# A helical minibinder against a Burkholderiaceae GAF domain protein

The target is a GAF domain-containing protein from Burkholderiaceae, and the sequence used may represent a single domain of it. The site lies mainly on two helical stretches, one near each end of the chain, and on neighbouring loops.

Target sequence: MSEASSISAISALAFSLHRNEAVDTFWKELDRGLQDAFGHKLFTVLAYDASSGLLGRVYSTQQQINPVGGRKRVTKSIWTQQVLEDGKVFRGATREDIKAVFSDYEVLWSIGCESVLNIPIRQRGIVIGSLNLLDGAGHYDEARIELAYVFAQLAITPLEACREALQLDGADSGDLEYV

Starting binder, 70 residues: SEEKRRILELLDELMQEAVEERDKKAAMAKEAEEAGEGGSEEGIELRLEAEKNDPAYEALKRIKENIENE

Structure prediction before any mutation:
């Protein structure tokens, strides 16, 4: 992706925020920008609240595989510690890396997802969600992590709206499933 | 950290690009208007694109300030 294309995508996202466009419009613009900058066969956005331990998927390019909506409690794992608690990027380069981390790995493999880039969205050092990109093996080996950070930071305001709308602070959470 | 420094350097580059793109599109829009083409589809598009870069600069500046305060 050319340098001019990166600023073009960033400008479109910033303008969407400035005009206060619908959140779903923002996600679709982010999807396009990330496709141009990084490529993906699957892109999802998770909203997360560290104090309650709740998350919800707010965007997916393949809703049959990764449906949007709802709130789920987070089960502690190496991945959730690294990405959701420590706020560190996770990069898996191979089919085996996918299997080691994601319980739905067979479905992911079936659509050609053999590598992953999970980018935590941090606000004041606290994770409030993640951007999740999947593609073929080795696809993200040379991904520009600093550019991914910039895209993630642009998503903070729409993500805050999603966290509020899903009541991720824990209201009425007694019957939620674990993930 | 090295990661923080690289992000800040990228933000400076993107902020400069936002200014350059705004100025470039504004200059092209001005040339179209002076040629009587300001109302054309191209002239309108140039003005709209230039307006998009002001929010880009401000958003990038805010991101830079946030990371500097972490």
């Amino acid at each position: 992706m050319s340098e001019a294309s990166s600023i073009s995508a960033i400008s479109a996202l910033a303008f969407s925020l400035h005009r206060n466009e619908a959140v779903d419009t923002f996600w679709k613009e982010l999807d396009r920008g990330l496709q141009d900058a990084f490529g993906h066969k699957l892109f999802t956005v998770l909203a997360y609240d560290a104090s309650s331990g709740l998350l919800g998927r707010v965007y997916s390019t393949q809703q049959q595989i990764n449906p949007v909506g709802g709130r789920k409690r987070v089960t502690k794992s190496i991945w959730t510690q690294q990405v959701l608690e420590d706020g560190k990027v996770f990069r898996g380069a191979t089919r085996e890396d996918i299997k080691a981390v994601f319980s739905d790995y067979e479905v992911l493999w079936s659509i050609g997802c053999e590598s992953v880039l999970n980018i935590p969205i941090r606000q004041r050092g606290i994770v409030i969600g993640s951007l999740n990109l999947l593609d073929g093996a080795g696809h993200y080996d040379e991904a520009r992590i600093e550019l991914a950070y910039v895209f993630a930071q642009l998503a903070i305001t729409p993500l805050e709206a999603c966290r509020e709308a899903l009541q991720l602070d824990g209201a009425d959470s007694g019957d939620l499933e674990y993930v | 950290s090295e990661e923080k420094r690289r992000i800040l350097e990228l933000l400076d580059e993107l902020m400069q690009e936002a200014v350059e793109e705004r100025d470039k599109k504004a200059a092209m829009a001005k040339e179209a208007e002076e040629a009587g083409e300001g109302g054309s589809e191209e002239g309108i598009e140039l003005r709209l694109e230039a307006e998009k870069n002001d929010p880009a600069y401000e958003a990038l500046k805010r991101i830079k300030e946030n990371i500097e305060n972490e």

Binder helix 1 lies against target I7, I10 and the stretch from E146 to V150. Helix 2 runs from target F15 and H18 towards Q153, L154 and Y149. All structures and effects on binding are computed estimates, presumably reasonable but not measured. Each round mutates the template, meaning the best binder so far.

## The two helices and the target F15 patch

Round 1 combines E3K, L10K and L60F. Binder E3 has no steady contact, while L10 rests on target E146 and L147, and binder L60 on target I10. In the prediction, the set seems to hurt binding greatly and is discarded. The variant cannot be placed reliably, so no contacts are available to explain the loss or assign it to one mutation.

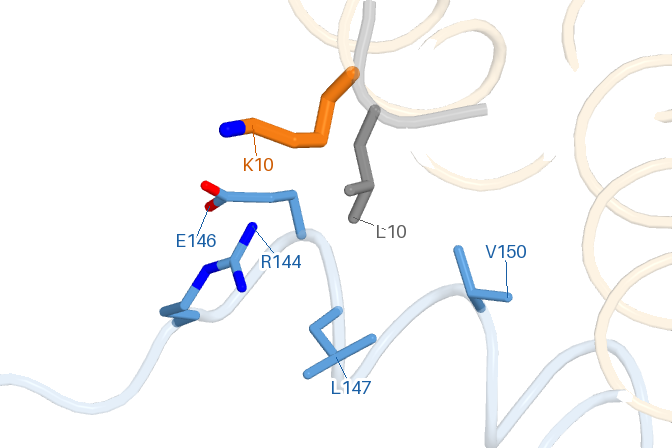
L10K laid onto the earlier pose, with the old side chain gray, the new one orange and target R144, E146, L147 and V150 blue. Throughout, dashed lines are the polar contacts of just the one model drawn; a bond that most other predictions lack is treated as absent in the text.

Round 2 introduces K25F, E49Q and E51F at positions with no steady hold on the target. Benchmarked against the template, the variant ranks higher for predicted binding, and all three mutations are carried forward. Binder F51 now meets target F15, as does binder L48, and binder A18 reaches target I7. The other two new residues remain unengaged, so added aromatic packing is a plausible cause, although E51F is not tested alone.

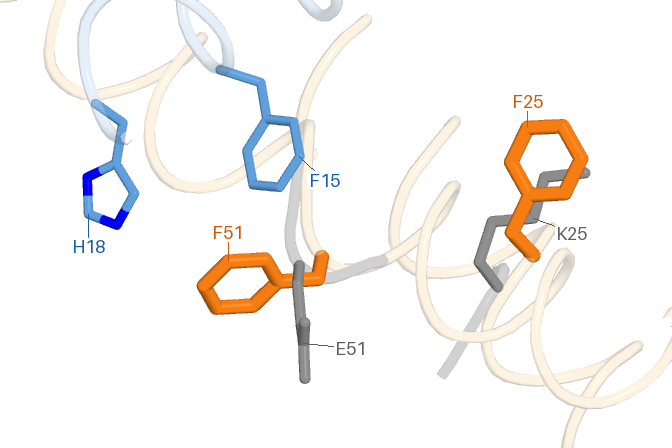
E51F and K25F, shown with target F15 and H18.

Round 3 makes A56M, I63F and I67M along helix 2. The old residues touch, respectively, target S11, the Q153 and L154 pair, and Y149. Predicted affinity turns out far lower, and the template stands. No dependable binding arrangement emerges. Larger or longer side chains may keep the helix from seating, but their separate effects are unknown.

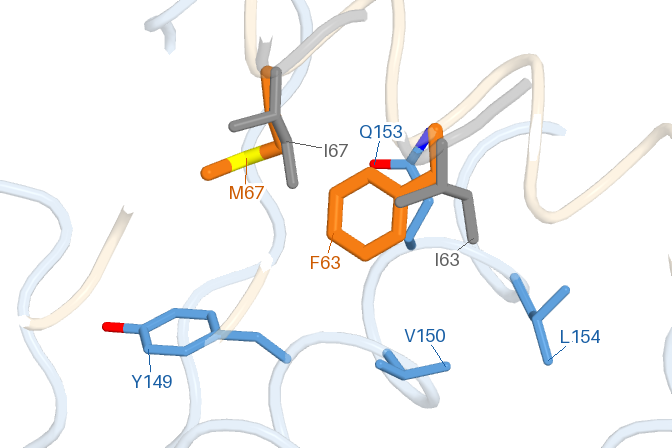
I63F and I67M, shown with target Y149, V150, Q153 and L154.

Round 4 brings together K52E, A59S and L60I. Binder K52 lies on target F15, A59 grazes target A14 and L154, and L60 meets target I10. The combination seems to hurt modelled binding severely and is dropped. Each new residue keeps its predecessor's partners, yet binder A18 loses target I7 and binder L48 loses target F15. This suggests a shift in overall fit that cannot be traced to one mutation.

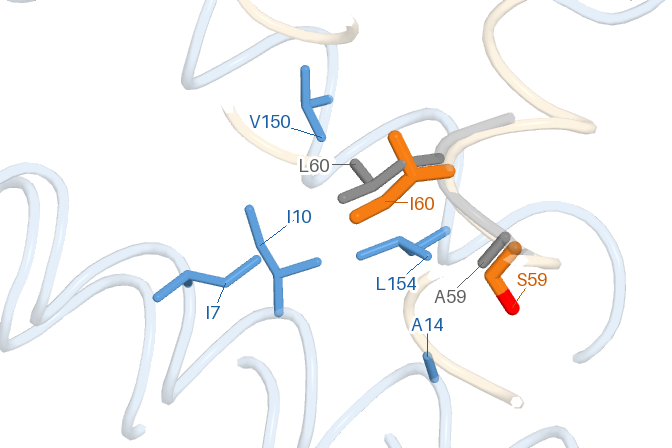
L60I and A59S, shown with target I7, I10, A14, V150 and L154.

Round 5 tests P55L alone, replacing a helix 2 proline that sits against target A14, F15 and H18. The variant ranks above the template for predicted binding and takes its place. Leucine keeps the same partners and binder A56 gains target I10, although binder N53 loses its hydrogen bond to target S11. Leucine probably suits this largely nonpolar patch while supplying the backbone hydrogen bond donor that proline denies a helix.

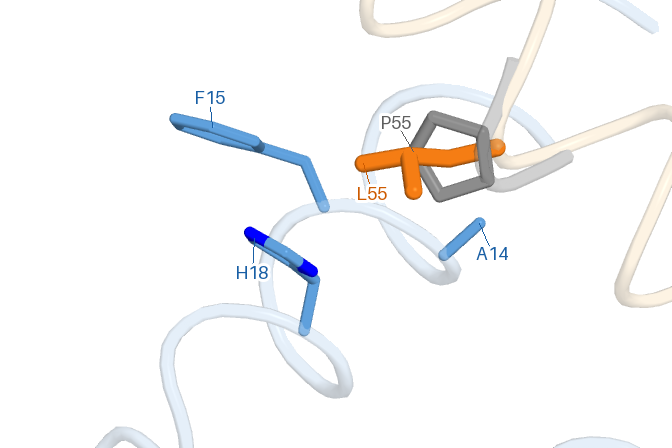
P55L beside target A14, F15 and H18.

## Around target V150 and Q153

Round 6 applies I63Q to a residue in contact with target Q153 and L154. Computed affinity is essentially unchanged, and the template keeps isoleucine. The glutamine lies against target V150 and Q153 and forms a hydrogen bond to the V150 backbone, which may offset the lost contact with L154.

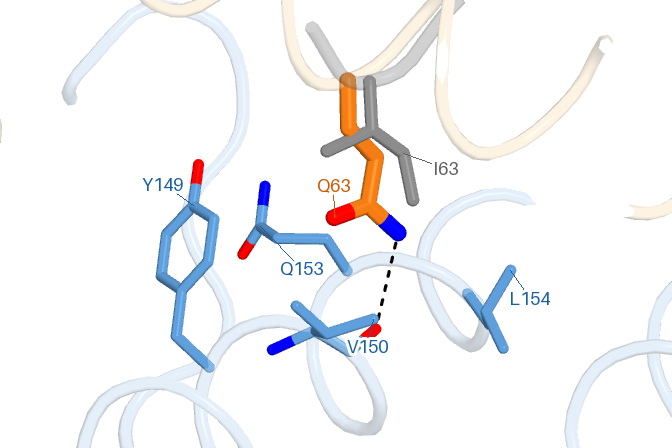
I63Q beside target Y149, V150, Q153 and L154.

Round 7 makes N66D at a helix 2 position without a steady target partner. The mutation seems not to matter for predicted binding and is not retained. Aspartate finds no partner either, so its charge presumably lies too far from the target to count.

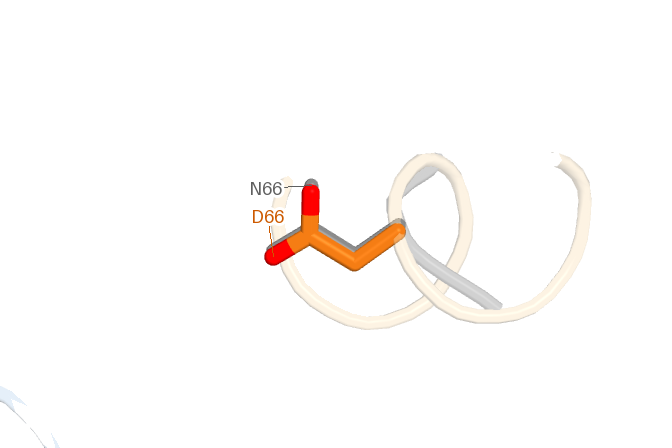
N66D, with no target residue near enough to be drawn.

Round 8 introduces L11N where helix 1 rests on target V150. The variant ranks about level with the template for predicted binding, and leucine stays. Asparagine only brushes V150, but binder R6 gains target E146, and binder E70 forms a salt bridge with target R122 and a hydrogen bond to the target G125 backbone. These peripheral gains may balance the reduced packing.

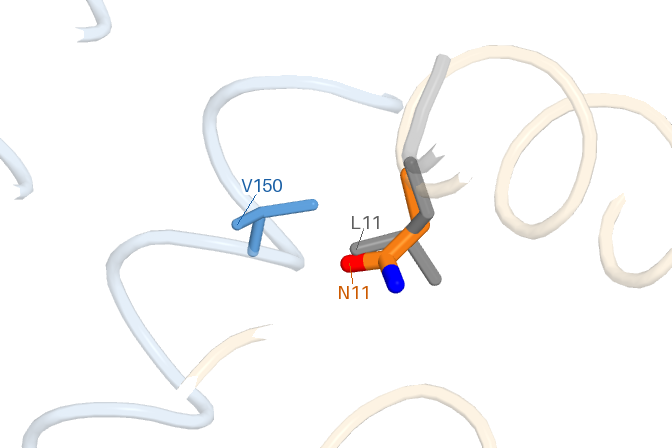
L11N beside target V150.

## The target's N-terminal helix

Round 9 combines E17F, K52L and E70Q. Binder E17 touches target I7 and the like-charged E3, and hydrogen bonds to the target A4 backbone. Binder K52 rests on target F15, and E70 skims target R124, G125 and Y149. Predicted affinity turns out lower, so the set is rejected.

Binder F17 lies on target E3, A4 and I7 without the hydrogen bond, L52 keeps target F15, and Q70 meets target R124. Binder L14 meanwhile loses target I10 and V150, and L48 loses target F15. These losses may outweigh any relief of charge repulsion.

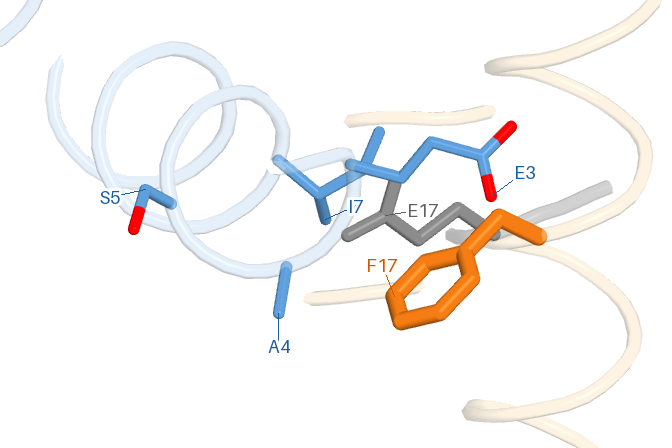
E17F beside target E3, A4, S5 and I7.

Round 10 makes R6V, L14I and K52Y. Binder R6 lightly touches target E146, L14 spans target I10 and V150, and K52 contacts target F15. Together the mutations seem to hurt predicted binding badly, and none is kept. Binder V6 settles on target E146 and Y52 stays on target F15, but I14 reaches only target I10. Binder L48 also loses target F15, and L55 loses target A14. Branched isoleucine may bridge the target helices less well than leucine, though the other mutations could contribute.

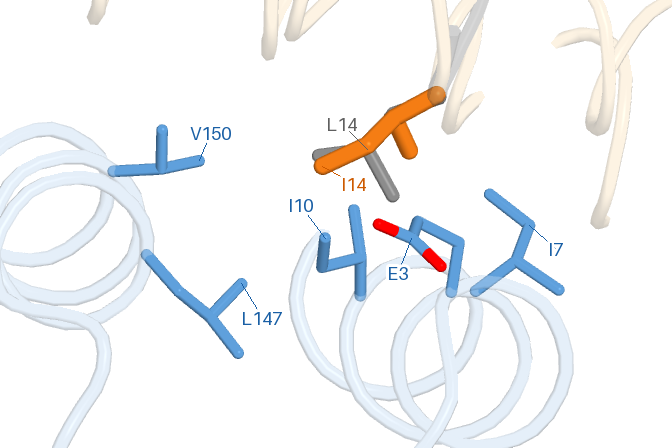
L14I among target E3, I7, I10, L147 and V150.

## The target's C-terminal helix and nearby arginines

Round 11 joins E45D and I67K to I63Q. Binder E45 has no steady contact, I63 touches target Q153 and L154, and I67 lies on target Y149. Against the template, which is retained, the variant ranks far lower for predicted binding. Binder D45 remains unengaged and Q63 keeps target Q153, while K67 leaves target Y149 and sits near target R122. Since I63Q alone makes little difference, lost packing and repulsion between positive charges at position 67 are the likeliest explanation.

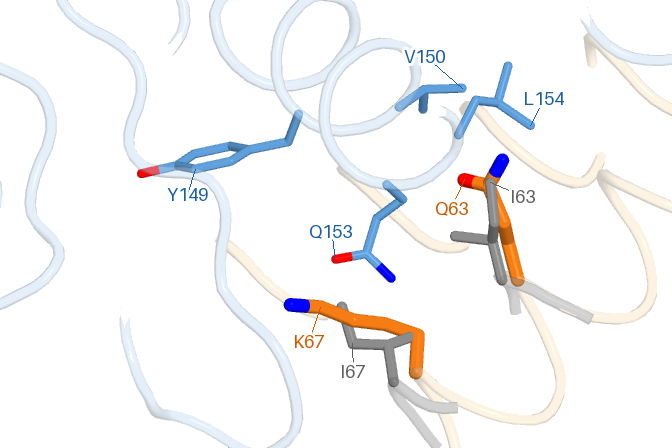
I63Q and I67K, shown with target Y149, V150, Q153 and L154.

Round 12 tests L10I, where the leucine contacts target E146 and L147. Expected affinity comes out about the same, leaving the template unaltered. Isoleucine holds only L147, while binder R6 takes up target E146, perhaps compensating for the change in shape.

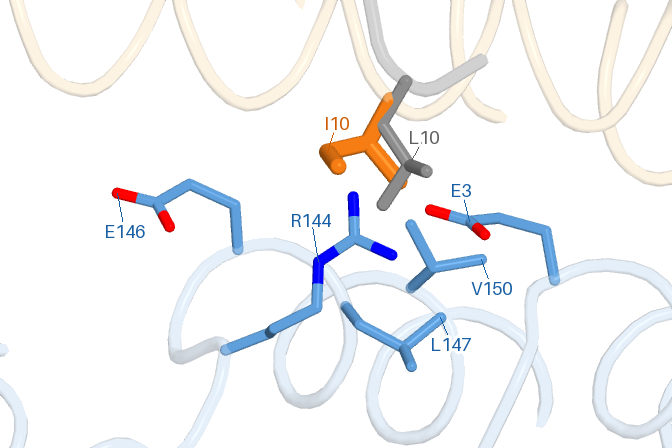
L10I among target E3, R144, E146, L147 and V150.

Round 13 places E70Y at the binder's last residue, which is in faint contact with target R124, G125 and Y149. The mutation seems to make little difference to modelled binding and is not adopted. Tyrosine lies against target R122, R124 and G125, with hydrogen bonds to target Q153 and the R122 backbone. Binder E3 also gains a salt bridge to target K88, R6 meets target E146, and I67 meets target Q153. The added contacts do not explain the level result.

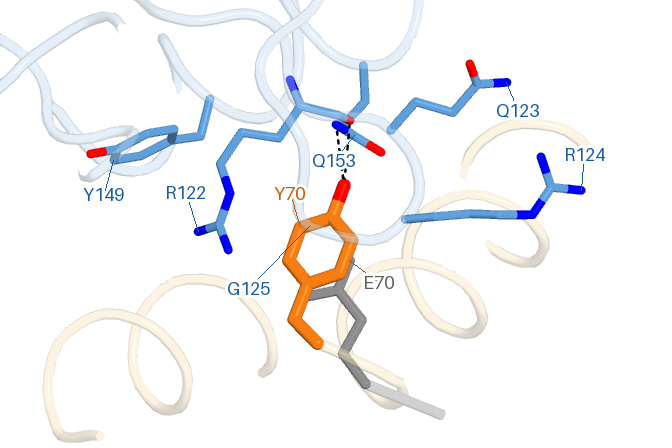
E70Y beside target R122, Q123, R124, G125, Y149 and Q153.

Round 14 makes I7L in binder helix 1, where isoleucine rests on target E146 and Y149. The variant ranks roughly equal to the template for predicted binding and is set aside. Leucine keeps both partners, binder R6 gains target E146, and binder E70 hydrogen bonds to the target G125 backbone. Either aliphatic shape appears to fit here.

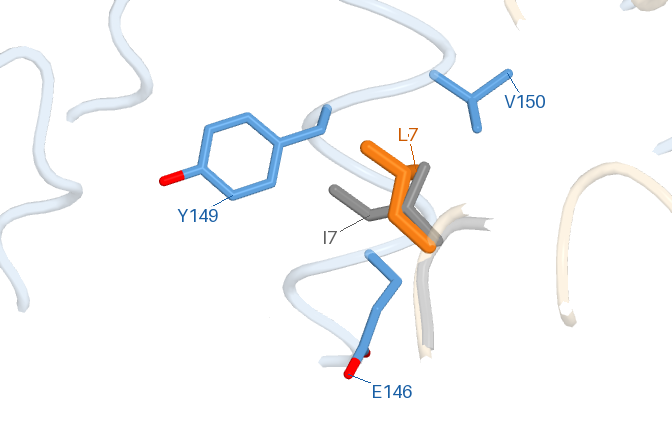
Binder I7L beside target E146, Y149 and V150.

## Where the two target helices meet

Round 15 introduces L60D at the helix 2 residue that contacts target I10. Predicted affinity turns out far lower, and leucine is retained. The variant has no reliable placement on the target. A likely reason is that a short, charged side chain both removes nonpolar packing and is costly to shield from water. The earlier sets containing L60F and L60I also fare poorly, so shape may matter too, although neither isolates this position.

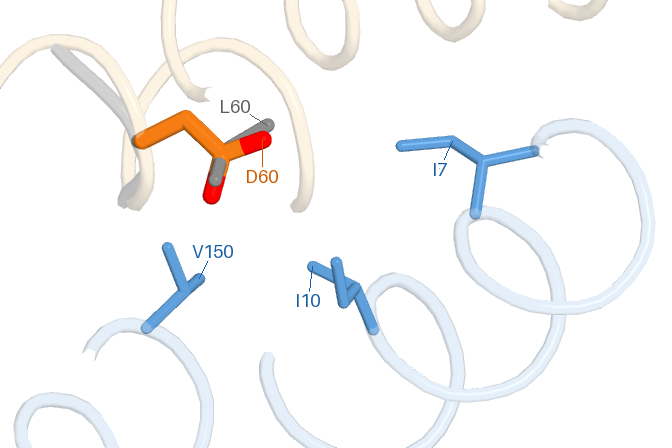
L60D laid onto the earlier pose, with target I7, I10 and V150.

Round 16 applies L10R to the leucine lying on target E146 and L147. The change seems not to matter for computed binding, and the template stands. Arginine keeps E146, loses L147 and approaches the like-charged target R144, while binder R6 gains target E146. Position 10 apparently tolerates a positive charge, which makes L60F a stronger suspect than L10K in round 1.

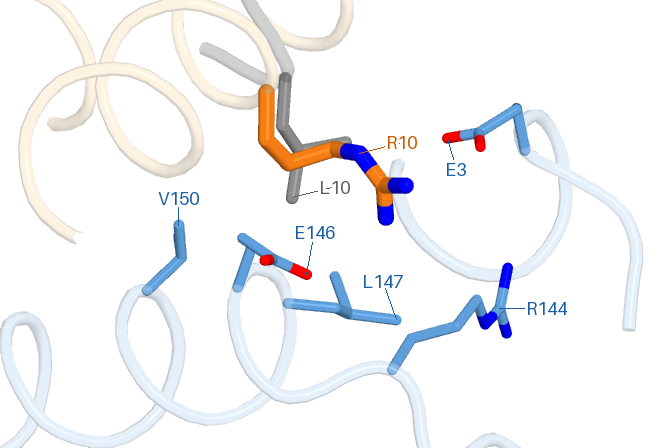
L10R among target E3, R144, E146, L147 and V150.

Round 17 combines L55G, A59I and E70M. Binder L55 covers target A14, F15 and H18, while A59 just reaches target A14 and L154, and E70 grazes target R124, G125 and Y149. Compared with the template, the variant ranks lower for predicted binding and is dropped.

Binder G55 retains only a slight touch on target A14, and M70 skims target G125 and Y149. Binder I59 fits against target A14, L17 and L154, and N53 regains its hydrogen bond to target S11. Losing the leucine side chain, along with glycine's weak preference for helices, probably outweighs these gains, though L55G is not isolated.

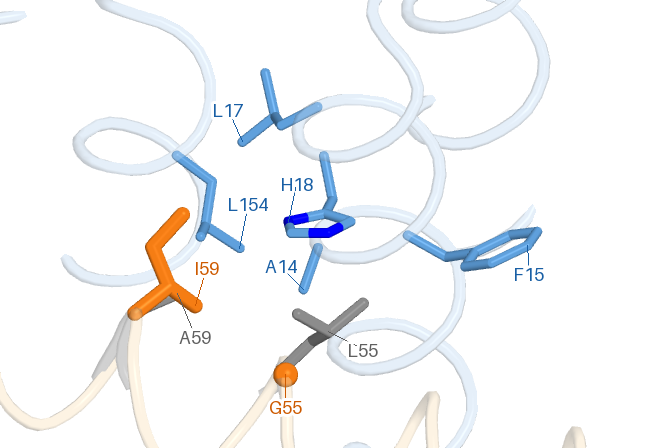
A59I and L55G, shown with target A14, F15, L17, H18 and L154.

Round 18 makes R6N, L14Y and K52V. Binder R6 brushes target E146, L14 bridges target I10 and V150, and K52 lies on target F15. Modelled affinity is far lower, and the set is discarded. No trustworthy arrangement of the complex results. Tyrosine may be too bulky at position 14, but there are no contacts to confirm this, and position 52 changes as well.

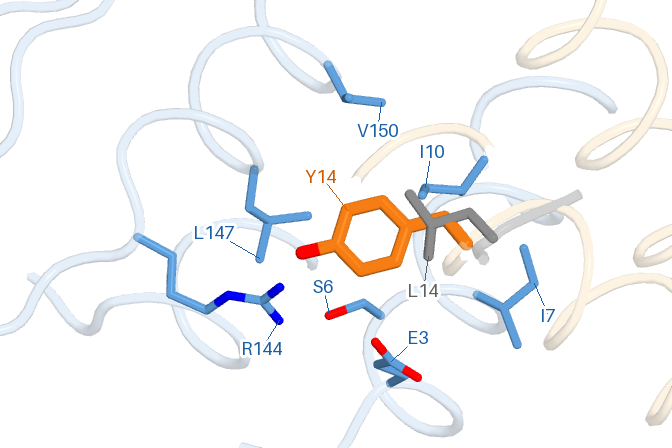
L14Y laid onto the earlier pose, with target residues including I7, I10, L147 and V150.

## The interface as a whole

The best design is the template from round 5, carrying K25F, E49Q, E51F and P55L. Its predicted binding is far better than that of the starting binder, and its interface is modelled with confidence.

Final sequence: SEEKRRILELLDELMQEAVEERDKFAAMAKEAEEAGEGGSEEGIELRLQAFKNDLAYEALKRIKENIENE

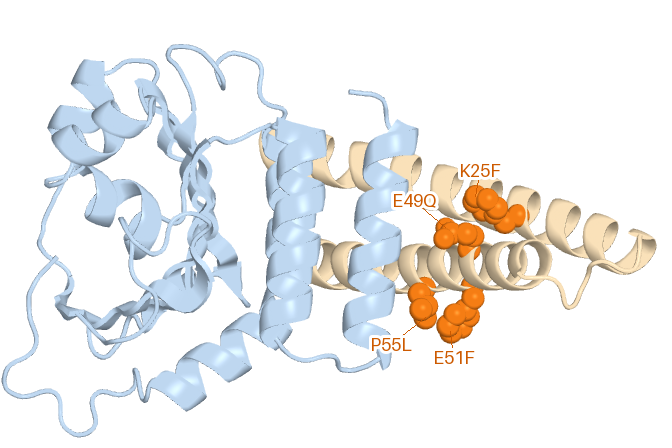
The final complex, with the target pale blue, the binder pale orange and side chains that differ from the start as orange spheres.

The predictions favor a largely nonpolar binder face spanning both target helices. At its centre are binder L60 on target I10 and binder L14 between target I10 and V150, with the evidence most direct for L60. Around target F15 and H18, they favor leucine at binder position 55 and probably an aromatic residue at 51, supported by binder L48 and K52. Every set that replaces K52 fares worse, though that residue is never changed alone. Binder I67 on target Y149 also appears worth keeping.

Other binder positions are more permissive. Position 7 accepts leucine, 10 isoleucine or arginine, 11 asparagine, 63 glutamine, 66 aspartate and 70 tyrosine, each without predicted gain. The predictions disfavor aspartate at 60 and, less certainly because the mutations come in groups, lysine at 67, glycine at 55, reshaped side chains at 14 or 60, and combined enlargement at 56, 63 and 67.